The target is the riboflavin-specific deaminase/reductase from Leptospiraceae.

Target sequence: MNSLPNVSVNMAMTLDGKVSRPDGRWYGLSSRNDKKRMDEIRSKAEVLILGKNSILNDDPVVHLRYVDNVQDPRPVILVRSGTIPKDKKVFRFSKIPPLIFCLDENHHLIQENLSSCAQIVPISGNDLSPLKALKVLSEMGYREILLEGGPSLNDSFFRLNLVSRIYLTIVPFIIGKKDLPSITGGREEYLDFDLKKWNLISSETLENEIFLIYENEMFLRP

Starting binder sequence: VSEDLTPEQRARHERIEALYLEYARDVYPDNPLFQEWLRQAPKMTVSEALKTLIRGVHRGFRP

The two are predicted to dock like this:
């Protein structure tokens, strides 16, 4: 494999661009239509990358209702420090053990805690770069990668120009509050924002929601 | 357009470039298009070099 895997981001946001309530959670804002779109998008992915905070806060289960001919995406977790409790649903309900990328610094702790329920891959160096993670995923044969946030995880991929596609649902609410996160959660602007120019591929409305697909112009084929 | 980067902006560009170069040297060491990029990069602006490097890595340095 010579090219980087394709990375897609799937997020929902309010009319005013917020991806969470003031308490940091997203409830009562997603429609049944959005949940169906999420399942469809997940069905196209081989890997779902999950942030440690999403697992700690939301305890998600990765599964698809459109089952017979479609595999669930493999959960992949980037853990830059510490570990994750073994009792989380991602470790209990996945058909394939989740993959954990960690650093040499926390490898021993994660191995002790999670070796019975996950495949653990330490990444050399002092930084768990998404680009290094994608290199290993590519070497394992994965080509279609999905992110569903949170905002900090998304930021780490956008900052490195690793995202090729955005699936965006706009829900009909305005939350306000200056400091609530957007689809990215970084503190700095992206210096190379002109390398992240995005082409609108699809826009659909259903009831009071709009669903958008954008692709990164840099990676489009002629 | 040009090289009107602040020192902070330049450092951020350099960090991204270094990560991509590390990847490209490991994955494409003998690739003719990557080798050509290496020859041309000193003649480019920082922004042009970074843009073309990122594009090359994502496309697998293929024609």
């Amino acid at each position: 494999m010579n090219s980087l895997p394709n990375v897609s981001v799937n997020m929902a946001m309010t009319l005013d661009g917020k991806v969470s309530r003031p308490d940091g959670r997203w409830y009562g804002l997603s429609s049944r239509n959005d949940k169906k779109r999420m399942d469809e998008i997940r069905s196209k992915a081989e890997v779902l990358i999950l942030g440690k905070n999403s697992i700690l806060n939301d305890d998600p289960v990765v599964h698809l209702r459109y089952v017979d001919n479609v595999q669930d995406p493999r959960p992949v977790i980037l853990v830059r420090s510490g570990t994750i409790p073994k009792d989380k649903k991602v470790f209990r309900f996945s058909k394939i053990p989740p993959l954990i990328f960690c650093l040499d610094e926390n490898h021993h702790l994660i191995q002790e805690n999670l070796s019975s329920c996950a495949q653990i891959v330490p990444i050399s160096g002092n930084d768990l770069s998404p680009l290094k993670a994608l290199k290993v995923l590519s070497e394992m044969g994965y080509r279609e990668i999905l992110l569903e946030g949170g905002p900090s995880l998304n930021d780490s991929f956008f900052r490195l120009n690793l995202v090729s596609r955005i699936y965006l649902t706009i829900v009909p609410f305005i939350i306000g509050k200056k400091d609530l996160p957007s689809i990215t959660g970084g503190r700095e602007e992206y210096l190379d924002f002109d390398l992240k120019k995005w082409n609108l591929i699809s826009s659909e409305t259903l009831e009071n929601e709009i669903f958008l697909i954008y692709e990164n112009e840099m990676f489009l084929r002629p | 357009v040009s090289e009107d980067l602040t020192p902070e902006q330049r450092a951020r560009h350099e960090r991204i470039e270094a990560l991509y170069l590390e990847y490209a040297r490991d994955v494409y060491p003998d690739n003719p298009l990557f080798q050509e990029w290496l020859r041309q990069a000193p003649k480019m602006t920082v922004s042009e070099a970074l843009k073309t490097l990122i594009r090359g890595v994502h496309r697998g340095f293929r024609p």

Every structure and binding effect here comes from computation, and none has been measured.

## Variant 1: D26W

Binder Asp26, on helix 1, rests against target Lys135 and forms a salt bridge with it. Replacing it with tryptophan is predicted to impair binding relative to the starting design, which remains the baseline. Trp26 still touches the lysine but cannot pair with its charge, a likely cost, although contacts also shift elsewhere.

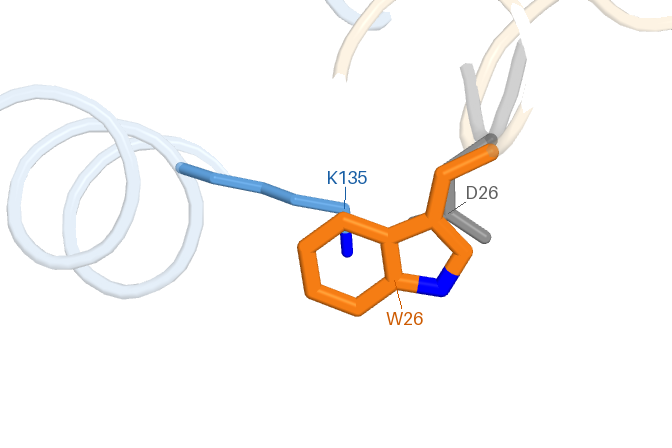
D26W beside target Lys135, with the old side chain in gray, the new one in orange and target residues in blue. Each close-up shows one of several predicted models, with close polar atoms joined by dashes; the description keeps to bonds found in a majority of the models.

## Variant 2: R12I, Y28R, R55N, R62A

Binder Arg12 forms salt bridges with target Glu188 and Glu189 and touches Leu191. The binder's Tyr28 and Arg55 hydrogen-bond to the target backbone at Asn2 and Met218, respectively, while its Arg62 lies near target Arg221. The variant ranks far lower and has no reliable docking position. Losing several polar anchors together may explain this, but no single replacement can be blamed.

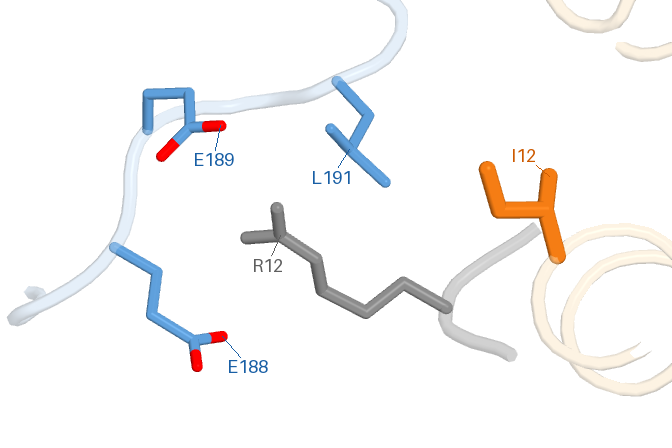
R12I overlaid on the baseline pose, with target Glu188, Glu189 and Leu191.

## Variant 3: H58R

Binder His58, on helix 3, contacts target Leu4, Leu162 and Phe219 and hydrogen-bonds to the backbone of Asn161. With arginine here, predicted binding is essentially unchanged, and the baseline stands. Arg58 keeps the Leu4 and Asn161 contacts and adds a backbone-to-backbone hydrogen bond with Leu4, perhaps offsetting the packing it gives up.

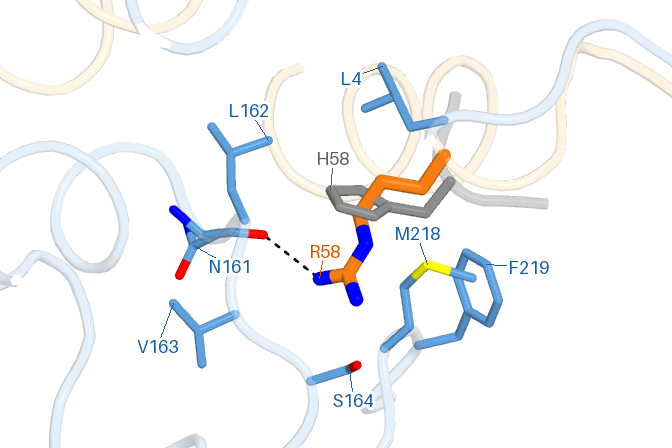
H58R among target Leu4, Asn161, Leu162 and Phe219.

## Variant 4: I16Y, D26Y, H58L

Binder Ile16 sits against target Leu160, binder Asp26 pairs with target Lys135, and binder His58 bonds to the target's Asn161 backbone. The combination underperforms in silico, and its placement is uncertain. Tyr26 cannot form the salt bridge, and Leu58 lacks the hydrogen-bonding side chain that histidine and arginine share. Either could matter, as could the added bulk at position 16.

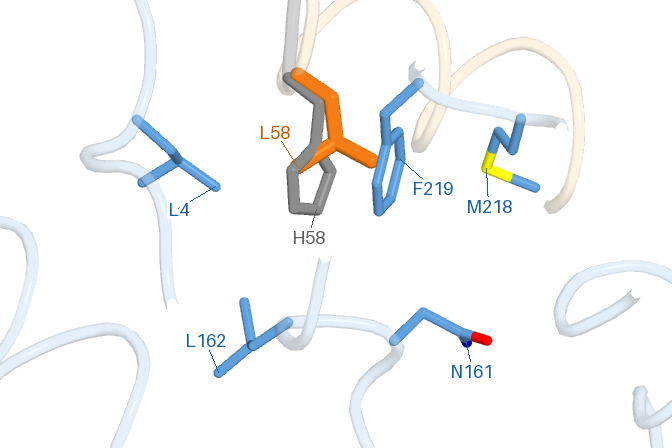
H58L overlaid on the baseline pose, with target Leu4, Asn161, Leu162 and Phe219.

## Variant 5: R12L

This replacement acts alone on binder Arg12, which pairs with target Glu188 and Glu189, touches Leu191 and sits near the like-charged Arg159. The variant ranks about level with the baseline and is not kept. Leu12 lies against target Leu191 and Asp192. The salt bridges therefore seem dispensable, possibly because nonpolar contact and relief from Arg159 make up for them.

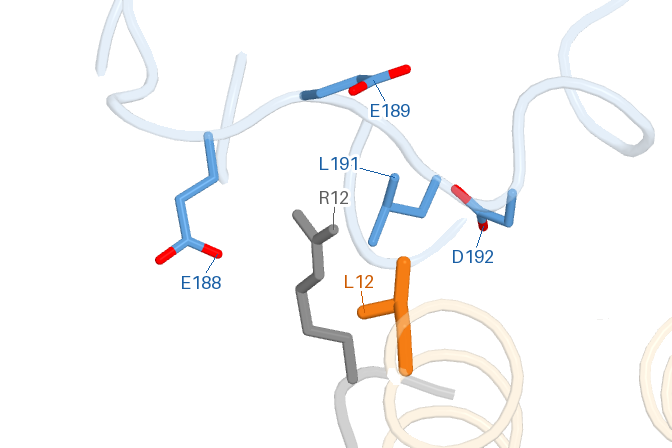
R12L with target Glu188, Glu189, Leu191 and Asp192.

## Variant 6: Y20Q, V27Q, T52A, I54A

Binder Tyr20 touches target Leu131 and hydrogen-bonds to the Leu160 backbone. Binder Val27 meets target Lys135, binder Ile54 lies against target Asn161, Met218 and Phe219, and binder Thr52 has no consistent partner. The modelled interaction gets much weaker, with no dependable binding geometry. Stripping nonpolar surface from both contacting helices is a plausible cause.

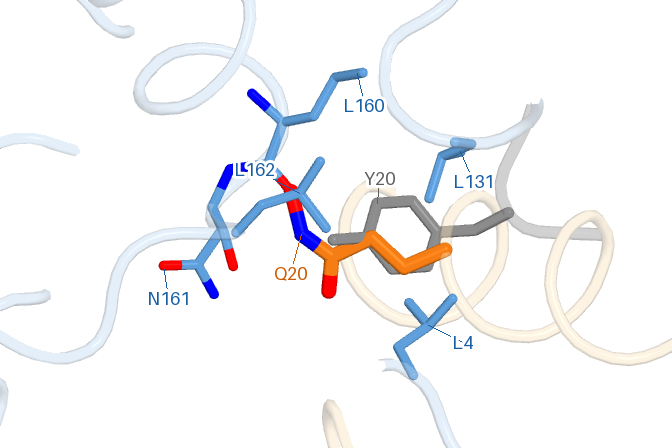
Y20Q near target Leu4, Leu131, Leu160 and Leu162.

## Variant 7: R12Y, V57Q, H58V, G60L

Besides Arg12 and its salt bridges, this set replaces binder Val57 and His58, which both contact target Leu4, and Gly60, which grazes target Asn2 and Ser3. It is predicted to weaken binding sharply, and the complex cannot be placed with confidence. Since position 12 tolerates losing its charge, suspicion falls more on the cluster around target Leu4, though nothing is isolated.

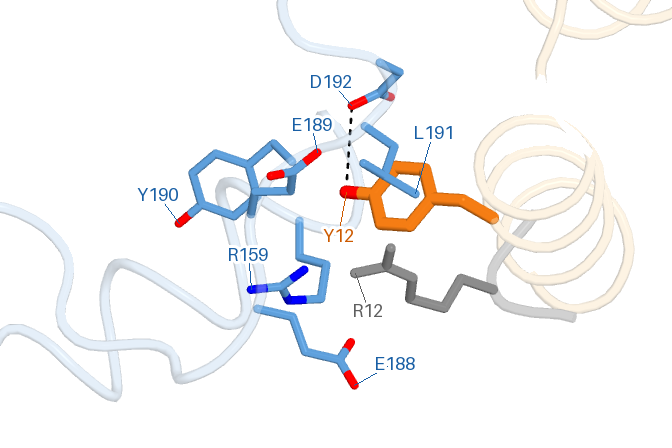
R12Y near target Arg159, Glu188, Tyr190, Leu191 and Asp192.

## Variant 8: V57S

Binder Val57, on helix 3, has target Leu4 as its only steady partner. With serine in its place, the design ranks far lower and no longer docks convincingly. A small hydroxyl side chain is a poor match for leucine, so this hydrophobic contact appears central, though valine may also support the binder's own fold.

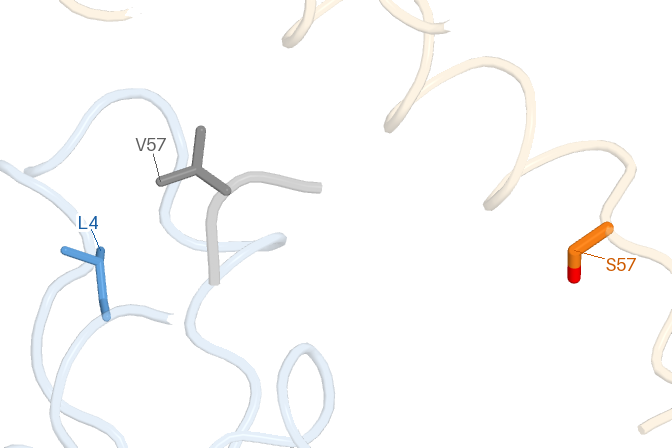
V57S overlaid on the baseline pose, beside target Leu4.

## Variant 9: L19E

Binder Leu19, on helix 1, leans on target Leu160. Glutamate here is predicted to improve binding, and this variant becomes the baseline. Glu19 keeps the Leu160 contact and adds a hydrogen bond to target Ser129. Its carbon stem probably does the leucine's job, while its tip gains a polar partner that outweighs the nearby negative charge of target Asp127.

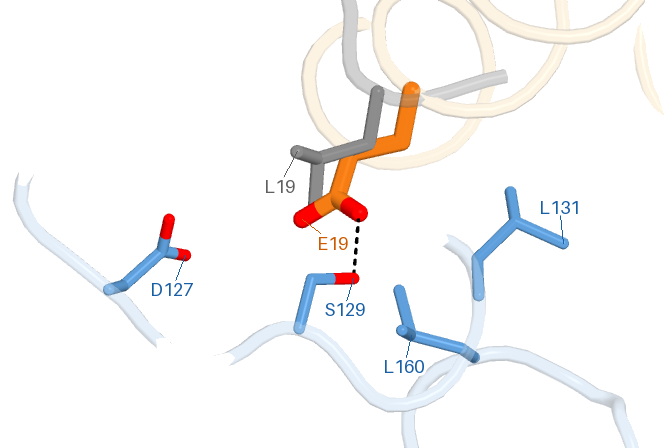
L19E with target Asp127, Ser129, Leu131 and Leu160.

## Variant 10: S2T, V27Q, K51A, I54A

Binder Ser2 makes no lasting contact. The binder's Val27 touches target Lys135, its Lys51 touches target Leu195, and its Ile54 meets target Asn161, Met218 and Phe219. Against the new baseline, the variant underperforms heavily in silico and yields no trustworthy complex. V27Q and I54A also occur in variant 6, which casts suspicion on them without separating their effects.

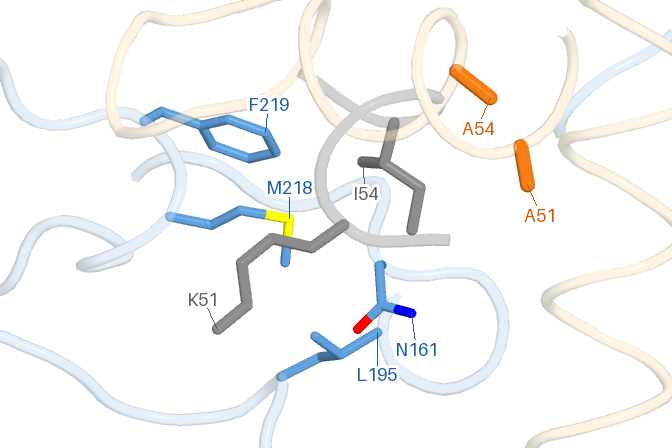
I54A and K51A overlaid on the baseline pose, with target Asn161, Leu195, Met218 and Phe219.

## Variant 11: R12W, S47V, G60N

In this baseline, binder Arg12 pairs with target Glu188 and touches Leu191. Binder Ser47 hydrogen-bonds to target Asp194, and binder Gly60 brushes target Asn2 and Ser3. The modelled interaction becomes far weaker, and its geometry is unresolved. Valine cannot keep the Asp194 bond, tryptophan may be too bulky, and position 60 may need glycine's flexibility, but these remain guesses.

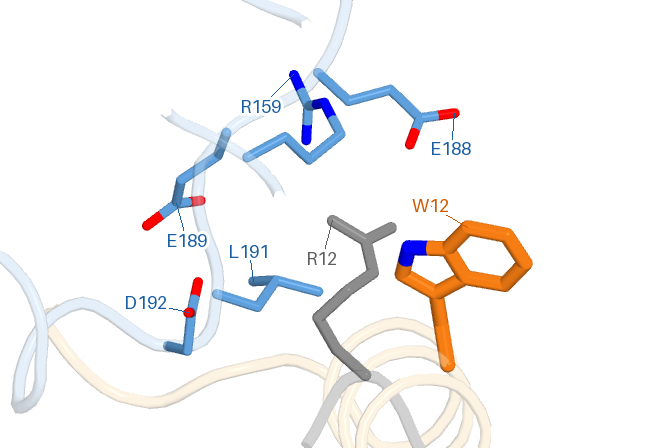
R12W overlaid on the baseline pose, with target Arg159, Glu188, Leu191 and Asp192.

## Variant 12: R59W

Binder Arg59, at the end of helix 3, only skims target Ser3, Met218, Phe219 and Leu220. Tryptophan here is predicted to impair binding severely, leaving no credible docked arrangement. The arginine's faint contacts do not explain so large an effect.

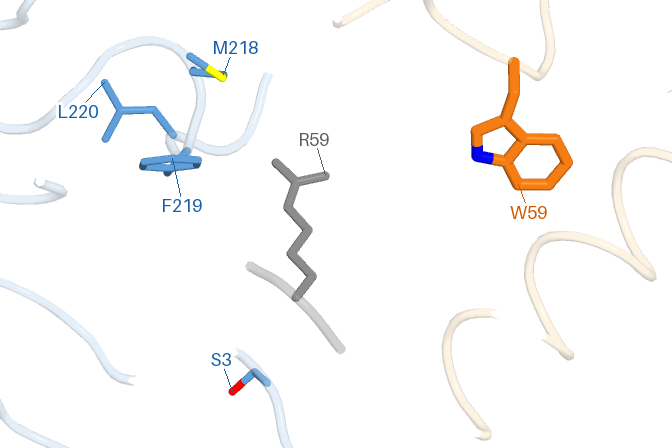
R59W overlaid on the baseline pose, with target Ser3, Met218, Phe219 and Leu220.

## Variant 13: R62S

Binder Arg62, in the C-terminal tail, makes glancing contact with target Ser3. Serine leaves the ranking much as it was, so the baseline is retained. Ser62 touches target Met1, but this peripheral position seems to contribute little with either residue.

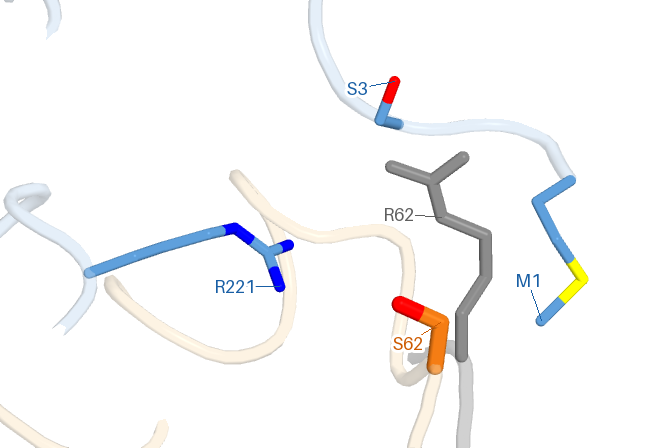
R62S near target Met1, Ser3 and Arg221.

## Variant 14: E8R, E19M, E22A, L50I

Binder Glu8 touches target Leu191, and binder Glu19 bonds to target Ser129 while contacting Leu160. The binder's Glu22 just reaches target Lys132, and its Leu50 meets target Leu195. Together the replacements are predicted to weaken binding. Arg8 gains a salt bridge with target Glu188, but Met19 keeps only the Leu160 contact, and Ala22 and Ile50 have no steady partners. Losing the Ser129 bond is a likely contributor, given variant 9.

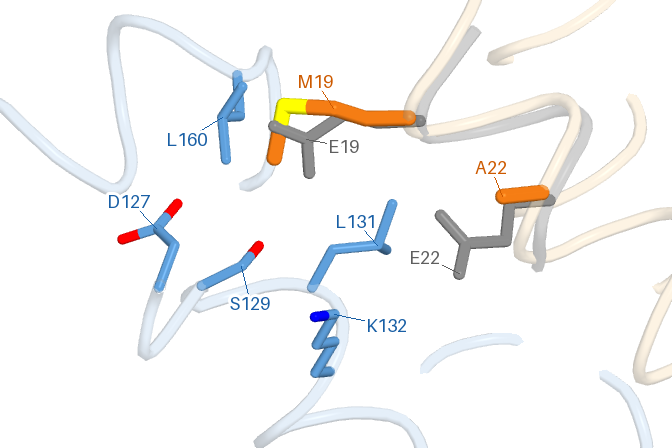
E19M and E22A with target Asp127, Ser129, Lys132 and Leu160.

## Variant 15: R12A, Y20R, I54V

Binder Arg12 contacts target Glu188 and Leu191. Binder Tyr20 rests on target Leu131 and bonds to the backbone at Leu160 and Asn161, while binder Ile54 meets target Asn161, Met218 and Phe219. The variant falls far below the baseline in rank, without a well-defined binding mode. Putting a charge against Leu131 while trimming two other contacts could account for this.

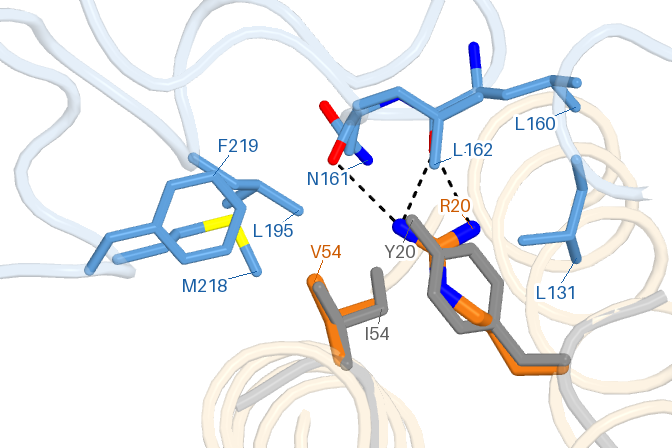
Y20R and I54V with target Leu131, Leu160, Asn161, Met218 and Phe219.

## Variant 16: E8M

Binder Glu8, early in helix 1, rests against target Leu191. Methionine performs about equally in silico and is not carried forward. Met8 makes no persistent contact, suggesting that this edge position adds little.

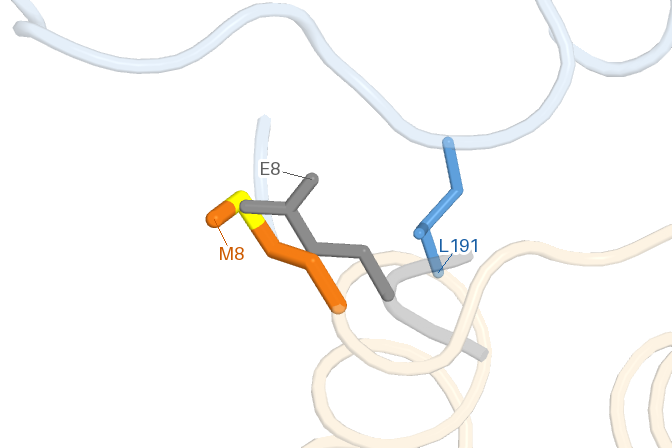
E8M near target Leu191.

## Variant 17: R12Y, H13L, V27M

Binder Arg12 pairs with target Glu188 near Arg159, binder His13 touches target Asp192 and hydrogen-bonds to Asp194, and binder Val27 meets target Lys135. The modelled interaction gets stronger, and all three replacements enter the baseline.

Tyr12 spreads across target Tyr190, Leu191 and Asp192. Leu13 and Met27 keep the contacts with Asp192 and Lys135, respectively, although binder Asp26 loses its salt bridge. Broader packing without repulsion from Arg159 may explain the gain, but the credit is shared. R12Y also appears in variant 7, whose drop now looks more attributable to its other replacements.

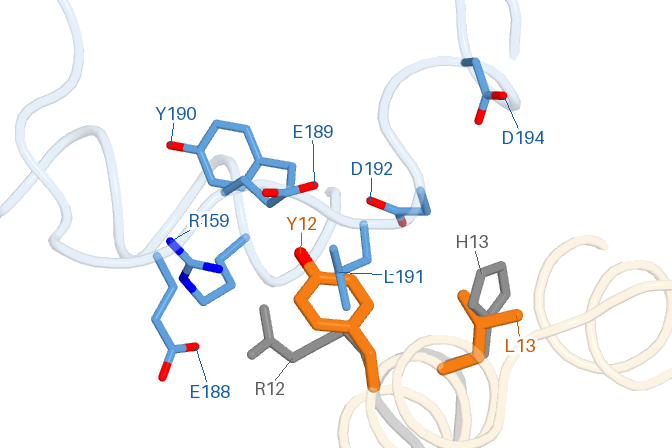
R12Y and H13L with target Arg159, Tyr190, Leu191, Asp192 and Asp194.

## Variant 18: E17M, S47T, R59W, R62N

Binder Glu17 has no regular partner. The binder's Ser47 lightly touches target Leu195, its Arg59 skims target Ser3 and Leu220, and its Arg62 grazes target Met1. This set outperforms the baseline in silico and is kept.

Thr47 now rests on target Leu195 and Trp59 on target Phe219 and Arg221, while Met17 and Asn62 stay peripheral. Binder Tyr12 and Arg55 gain hydrogen bonds to target Asp192 and the Leu220 backbone, respectively, and binder Asp26 regains its salt bridge. The added packing plausibly helps. Yet R59W alone ranks far lower in variant 12, so its effect seems to depend on the surrounding sequence in a way the contacts do not explain.

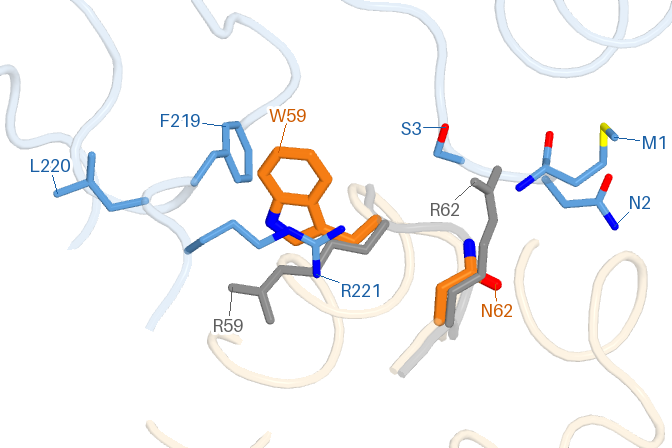
R59W and R62N with target Met1, Ser3, Phe219, Leu220 and Arg221.

## The best design and what the target favors

Variant 18 is the best overall. It carries R12Y, H13L, E17M, L19E, V27M, S47T, R59W and R62N, ranks far above the starting design, and has a confidently predicted interface.

Final binder sequence: VSEDLTPEQRAYLERIMAEYLEYARDMYPDNPLFQEWLRQAPKMTVTEALKTLIRGVHWGFNP

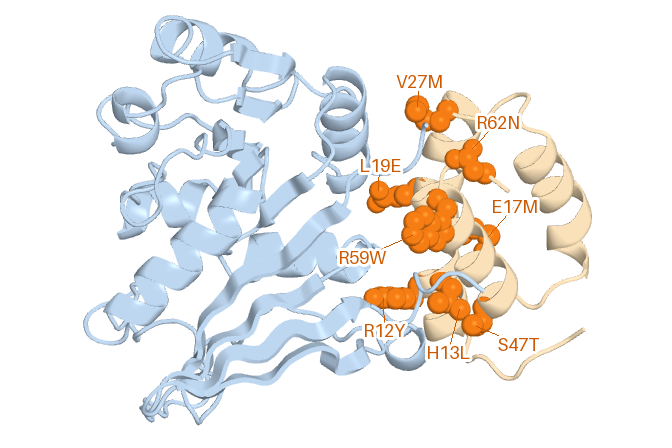
The whole final complex, with the target in pale blue, the binder in pale orange and side chains that differ from the start as orange spheres.

The predictions favor a nonpolar core across helices 1 and 3. Binder Val57 against target Leu4 has the clearest support. Binder Ile54 against target Met218 and Phe219, and binder Tyr20 against target Leu131, also look worth keeping, though they are only replaced in combinations. Binder Ile16 and Tyr23 extend this core over target Leu160, Leu4 and Leu131.

Around it, the models favor side chains that both pack and make polar bonds: binder Glu19 for target Ser129, an acid at binder position 26 for target Lys135, and histidine or arginine at binder position 58. Position 12 needs no charge, and tyrosine fits against target residues 190 to 192 when accompanied by Leu13 and Met27. Binder positions 8 and 62 appear permissive.

The predictions argue against small or polar replacements in the core, aromatics at position 26, and giving up the Ser129 bond. Both variants that replace binder Gly60 rank far lower, though neither isolates it. Binder Trp59 is favored only within the final combination and should be reassessed in any other sequence.